User: The site on this hemerythrin-like domain-containing protein from Actinopolyspora is largely helical and crowded with charged side chains. How can a binder make up for displacing the water around them?

The target sequence is: MPRELVTNEGDLIDIVDNDHRTLERAFEEYEGGSGDSRNRRDLVEYITAEMIRHMVAEEEYLYPAVREKLDELRSTTERELSEHARFERELKALEGITSEQEEFDRRTRALFRGFREHMRGEERELLPRLYSACSARQLLALGSKITMVRSVAPTRPHPAAPSHPPANMLLDPGMGLVDRVRDALFGRQR

The starting 63-residue minibinder is: MSEEAAVYSLGILIDIKGEEDGYEFFRRLYGPELAERALRRLAEVTDDPSVREFYEEVLRASR

Co-folded model of the target and the binder:
């Protein structure tokens, strides 16, 4: 059951858990739906954006907090970062599968299975220990930073509206979705 | 899902599918109430006139 009627804040753990529920719902929609290949690919593009946004929040806020508060989990956070890199590579690989629907679906389902295991591992091993190691105020401060970052990025000019073709097809094919989502989250490349 | 997260997510879906199809996709995933609030907020903060016009169409259809 969604918990989204709670306003626009929560502590770090609330935000991570809500992201996990959002992704799980989207995975289920993909796995349970039968729609045509275009709708299935559109859902994967949406999931890509949500996964990248979620992974960035973990990389910038969750994992540093775990490393700071729970030194015994340092190697665990390094493993989680390696998993993020692997998931990102697979998301990029899916962008390149344009004509082979069976391969696209097989790899997509495998990716979702792997990411579920990743999320469940965090829920079992990282989040409870961080909850015990941080004060409520510390968790809320970290959550407020994520909420602020996400508010600024989504409320800036929508990247899609001004970039809709027809004018710049060459620029669109030169930048994949994963890269476009990271650019939107950080506001610039350098 | 917070309202801010919903605005971002709706924006991505509109980028992928266009206003009408992206909005309907979001509605199916997250329900009509959150979708309308996200669209209203997006229309308030965007400079894209097509998003604002689409929101006005949604309002007219709900009367």
């Amino acid at each position: 059951m969604p918990r989204e009627l709670v306003t626009n804040e929560g502590d770090l753990i609330d935000i991570v858990d809500n992201d996990h529920r959002t992704l799980e719902r989207a995975f289920e929609e993909y796995e349970g739906g039968s729609g045509d290949s275009r709708n299935r690919r559109d859902l994967v593009e949406y999931i890509t954006a949500e996964m990248i946004r979620h992974m960035v929040a973990e990389e910038e806020y969750l994992y540093p907090a775990v490393r700071e508060k729970l030194d015994e989990l340092r190697s665990t956070t390094e493993r989680e970062l390696s998993e993020h890199a692997r998931f990102e590579r697979e998301l990029k690989a899916l962008e390149g599968i344009t004509s082979e629907q069976e391969e696209f679906d097989r790899r997509t389902r495998a990716l979702f299975r792997g990411f579920r295991e990743h999320m469940r591992g965090e829920e079992r091993e990282l989040l409870p220990r961080l909850y015990s190691a941080c004060s409520a105020r510390q968790l809320l401060a970290l959550g407020s930073k994520i909420t602020m970052v996400r508010s600024v990025a989504p409320t800036r000019p929508h990247p899609a509206a001004p970039s809709h073709p027809p004018a710049n097809m060459l620029l669109d094919p030169g930048m994949g979705l994963v890269d476009r989502v990271r650019d939107a989250l950080f506001g610039r490349q350098r | 899902m917070s309202e801010e997260a919903a605005v971002y997510s709706l924006g991505i879906l509109i980028d992928i599918k266009g206003e009408e199809d992206g909005y309907e996709f979001f509605r199916r995933l997250y329900g009509p109430e959150l979708a309308e609030r996200a669209l209203r907020r997006l229309a308030e903060v965007t400079d894209d006139p097509s998003v604002r016009e689409f929101y006005e169409e949604v309002l007219r259809a709900s009367r």

Model: In general, by burying nonpolar surface and giving covered polar groups new partners. Every structure and binding outcome here is computed, not measured. Each mutant is compared with the parent sequence, meaning the best design up to that point.

User: Could A5S boost predicted binding to the target?

Model: Yes, it likely does, and S5 joins the parent sequence. The starting design has no reliable pose, whereas the mutant settles with S5, in binder helix 1, grazing target E9 and R53. A hydroxyl may suit these charged neighbors better than a methyl, though such light contact explains little.

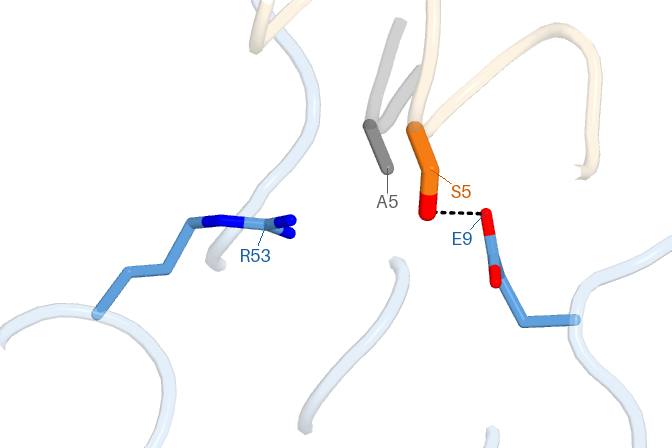
A5S near target E9 and R53, with the old side chain gray, the new one orange and target residues blue. Each close-up shows one of several predicted models, with close polar atoms joined by dashes; a bond that most other predictions lack is treated as absent in the text.

User: Is modelled binding gained or reduced with L13T?

Model: Reduced, by prediction, so L13 stays. This helix 1 leucine rests against target Y46, and with threonine the pose becomes uncertain. The shorter, more polar side chain probably covers the ring less well.

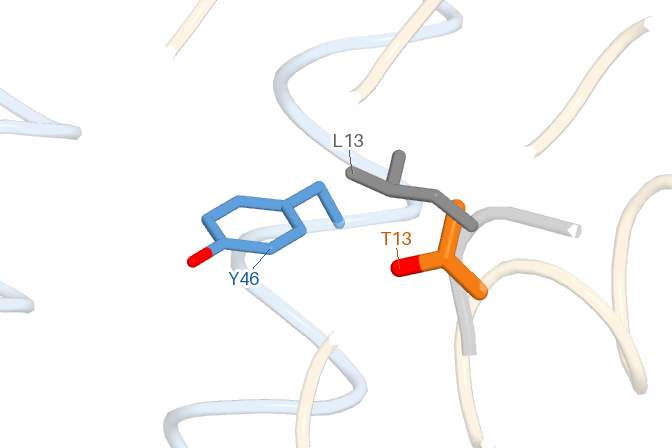
L13T beside target Y46.

User: Is the E4I mutant predicted to bind more weakly than the parent sequence, or more strongly?

Model: Probably neither, and E4 is retained. In helix 1, it sits close to the like charge of target E9. Isoleucine removes that pairing and lies against target E9 and R150 in a shifted pose, but these changes bring no clear predicted benefit.

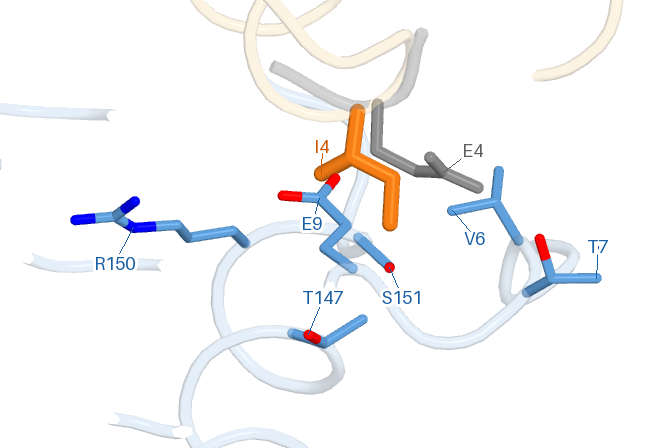
E4I with nearby target residues, including E9 and R150.

User: Evaluate the effect of Y30I on computed affinity.

Model: Predicted affinity decreases, so the parent sequence keeps Y30. From binder helix 2, this tyrosine contacts target R25 and Y46 and hydrogen-bonds to the latter. The mutant has no dependable pose. Isoleucine lacks both ring and hydroxyl, and either loss could be responsible.

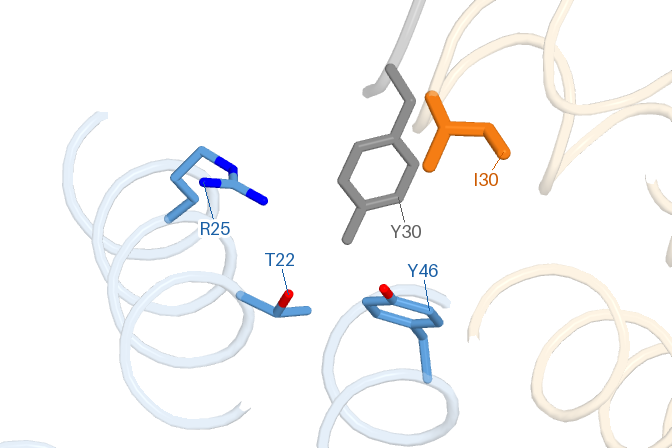
Y30I among target T22, R25 and Y46.

User: Can you tell me whether F25D improves predicted affinity?

Model: No, computed affinity drops sharply, and the substitution is discarded. Binder F25, in helix 2, leans on target D42 and L43, while the aspartate mutant cannot be placed with confidence. It probably loses nonpolar contact with L43 and brings a repelling charge toward D42.

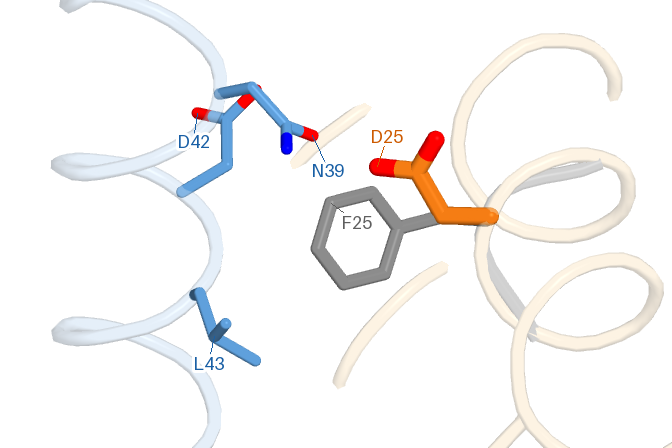
F25D laid onto the parent's pose, near target N39, D42 and L43.

User: Would you expect Y8F+I16T to loosen the binder's hold?

Model: Yes, the modelled hold loosens greatly, and neither substitution is kept. In helix 1, Y8 meets target R53 and L185, and I16 meets target E45. The mutant loses a hydroxyl at position 8 and nonpolar bulk at 16, and no clear pose remains. Either substitution could be the cause.

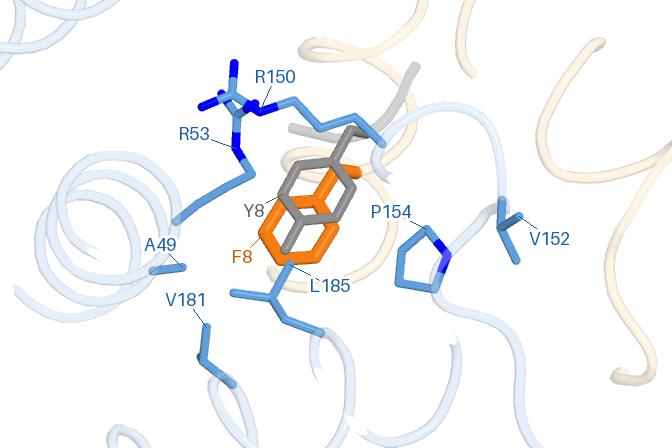
The Y8F substitution, with target residues including R53 and L185.

User: Could L13K+L29M strengthen modelled binding?

Model: No, predicted binding falls severely, so both leucines stay. Binder L13 and L29, the latter in helix 2, both press on target Y46, and L29 also touches target E29. The mutant's placement is unresolved. A charge at position 13 may disrupt the packing around Y46, but methionine could contribute too.

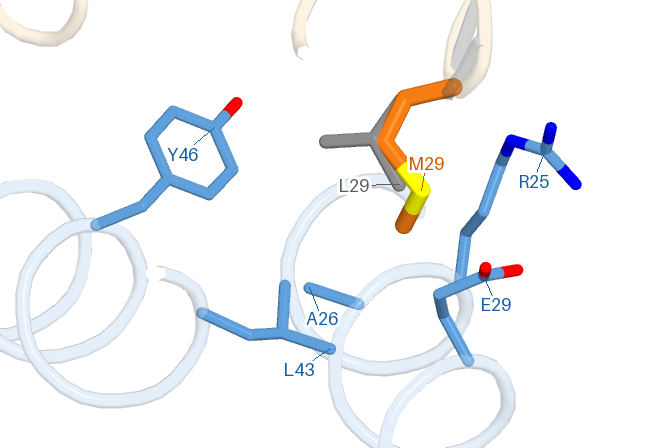
L29M laid onto the parent's pose, near target R25, E29, L43 and Y46.

User: Is computed binding gained or reduced with F25L+Y30F?

Model: Gained, by a large predicted margin, and both enter the parent sequence. The pose shifts. Where F25 lay against target D42 and L43, L25 only brushes target E29 and L43. F30 gives up the tyrosine's contact and hydrogen bond with target Y46 and rests on target T22 and R25. Elsewhere, binder K17 gains a hydrogen bond to target N39, binder R28 meets target E29, and binder L29 meets target R25.

Helix 2 may simply seat better, although neither substitution can be credited alone. The hydroxyl at position 30 appears dispensable here, which suggests that Y30I suffers from losing the ring.

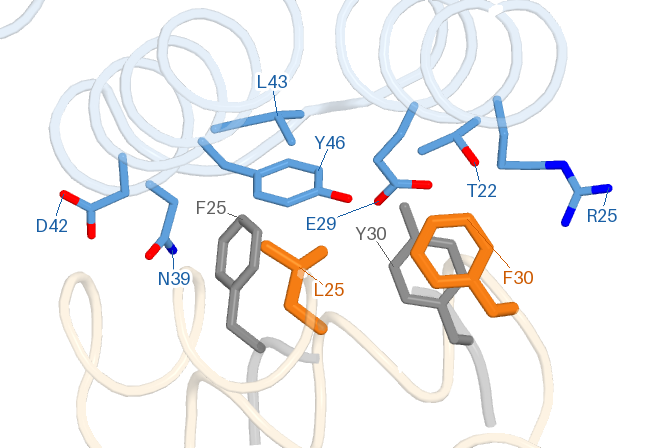
F25L+Y30F, with target residues including T22, R25, E29, L43 and Y46.

User: Would the L13S mutant be expected to bind more weakly than the parent sequence, or more strongly?

Model: Far more weakly, by prediction, so L13 remains. Leucine still lies on target Y46 in the new pose, and serine leaves no trustworthy arrangement. Like threonine, it seems too small or too polar to cover the ring.

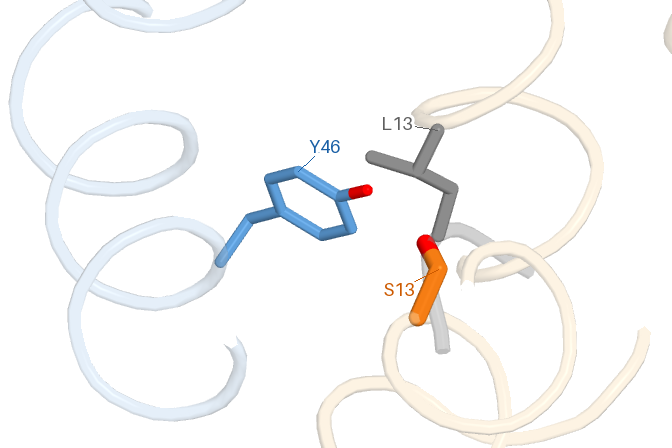
L13S beside target Y46.

User: Evaluate the effect of D48S+E53R on modelled affinity.

Model: Predicted affinity increases, and both are carried forward. Binder D48, in a loop, skims target A160, while S48 has no lasting target contact. Binder position 53, in helix 4, has none before or after. The pose shifts and the binder becomes less negative, but the contacts do not explain the gain.

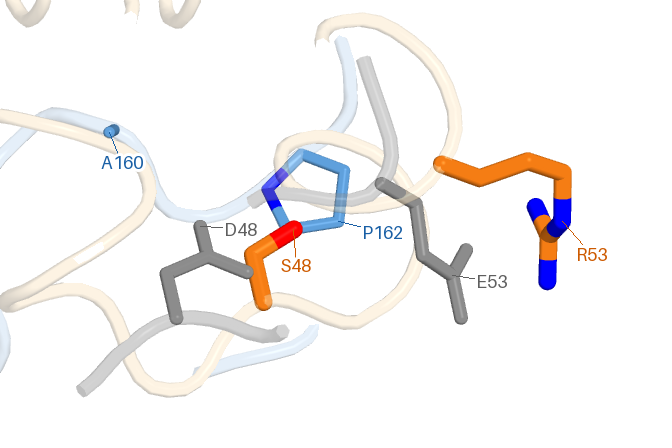
D48S+E53R, with target A160 and P162.

User: Does D15Y+K17R improve predicted affinity?

Model: No, modelled affinity drops steeply, and the parent sequence stands. Binder D15, in helix 1, has no persistent target contact, but K17 hydrogen-bonds to target N39 and forms a salt bridge with target D42. The mutant lacks a credible pose. Arginine keeps the charge yet may fit those partners poorly, or the bulky tyrosine may be at fault.

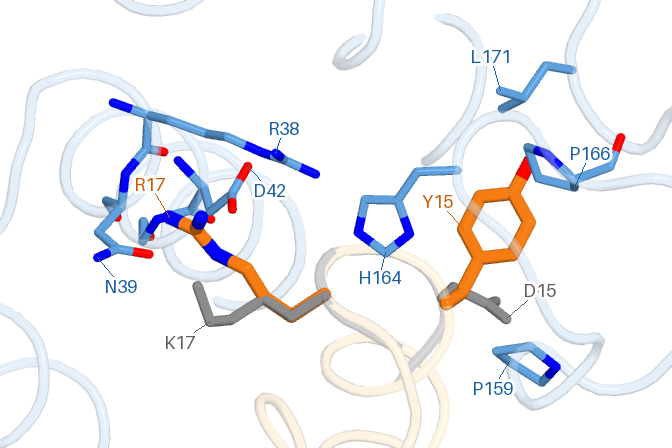
D15Y+K17R laid onto the parent's pose, with target residues including N39 and D42.

User: Would you expect L25K to loosen the hold?

Model: Yes, it is predicted to loosen it greatly, so L25 is kept. This leucine now lies against target E29. Lysine might seem a natural partner for that glutamate, yet no settled pose emerges. Since aspartate also fares badly, the position probably needs nonpolar surface.

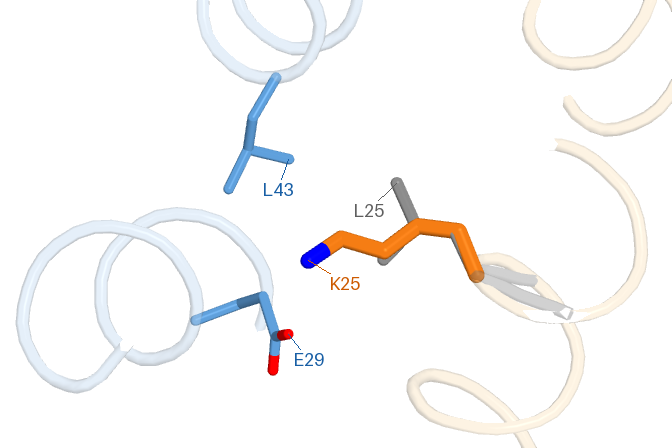
L25K laid onto the parent's pose, near target E29 and L43.

User: Could L13A boost predicted binding?

Model: No, it is expected to cut binding sharply, and L13 stays. With alanine replacing the leucine on target Y46, the pose is again uncertain. Alanine adds no polarity, so the position appears to need size and reach.

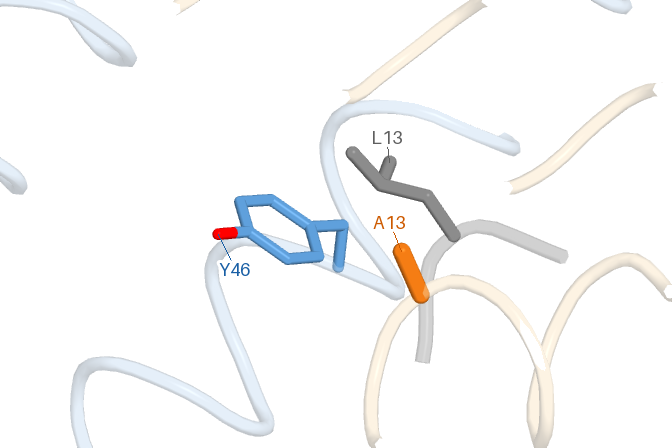
L13A beside target Y46.

User: Is modelled binding gained or reduced with S5D+F30L?

Model: Greatly reduced, in the prediction, and neither is adopted. Binder S5 lightly touches target R53 and R150, and F30 rests on target T22. Although aspartate could in principle pair with those arginines, the mutant finds no convincing pose. Losing the ring at position 30 would echo Y30I, but the two effects cannot be separated.

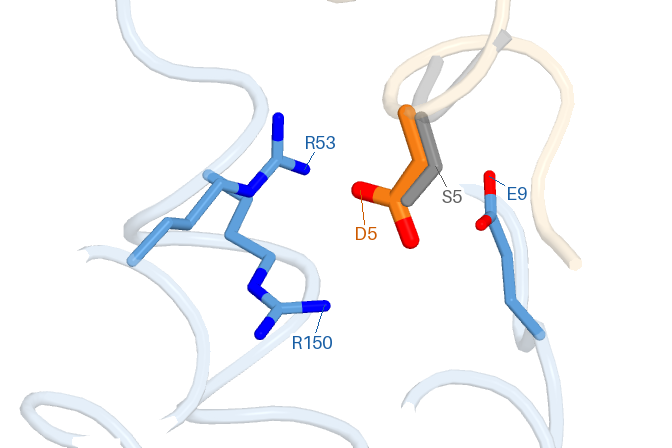
S5D laid onto the parent's pose, near target E9, R53 and R150.

User: Is the Y8W mutant predicted to bind more weakly than the parent sequence, or more strongly?

Model: More strongly, as modelled, and W8 is carried forward. Y8 lies against target R53, whereas tryptophan spreads across target A49, E50 and R53. Its broader ring plausibly covers more of the helix while still suiting arginine. The pose shifts, and binder E4 gains a salt bridge with target R53 and contact with target R150.

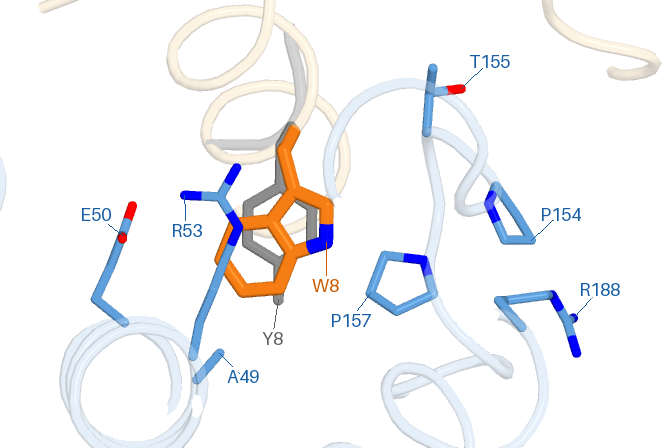
Y8W, with target residues including A49, E50 and R53.

User: Which design comes out best, and what does this target want?

Model: The best is A5S+Y8W+F25L+Y30F+D48S+E53R, with a confidently modelled interface and far better predicted binding than the start.

Its sequence is: MSEESAVWSLGILIDIKGEEDGYELFRRLFGPELAERALRRLAEVTDSPSVRRFYEEVLRASR

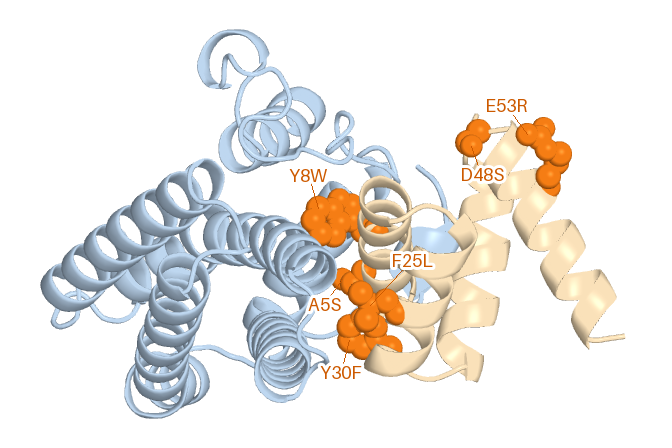
The final complex, with the target pale blue, the binder pale orange and side chains that differ from the start as orange spheres.

The predictions favor nonpolar side chains from binder helices 1 and 2 gathered around target Y46. Binder I12, L13, I16 and L29 all touch it, and leucine at 13 outperforms every smaller replacement tried. They also favor a broad aromatic at binder position 8 against target A49, E50 and R53, a nonpolar residue at 25 by target E29 and L43, and an aromatic at 30 on target T22.

Polar pairs surround this core. Binder E4, D15, K17 and R28 form salt bridges with target R53, R156, D42 and E29, respectively, while binder S5 and S9 hydrogen-bond to target R53 and E50. Most of these pairs are not tested individually.

The predictions argue against shrinking binder L13, placing either charge at 25 and, more tentatively, removing the ring at 30. Even on this charged surface, they favor keeping nonpolar packing over trading it for a possible salt bridge.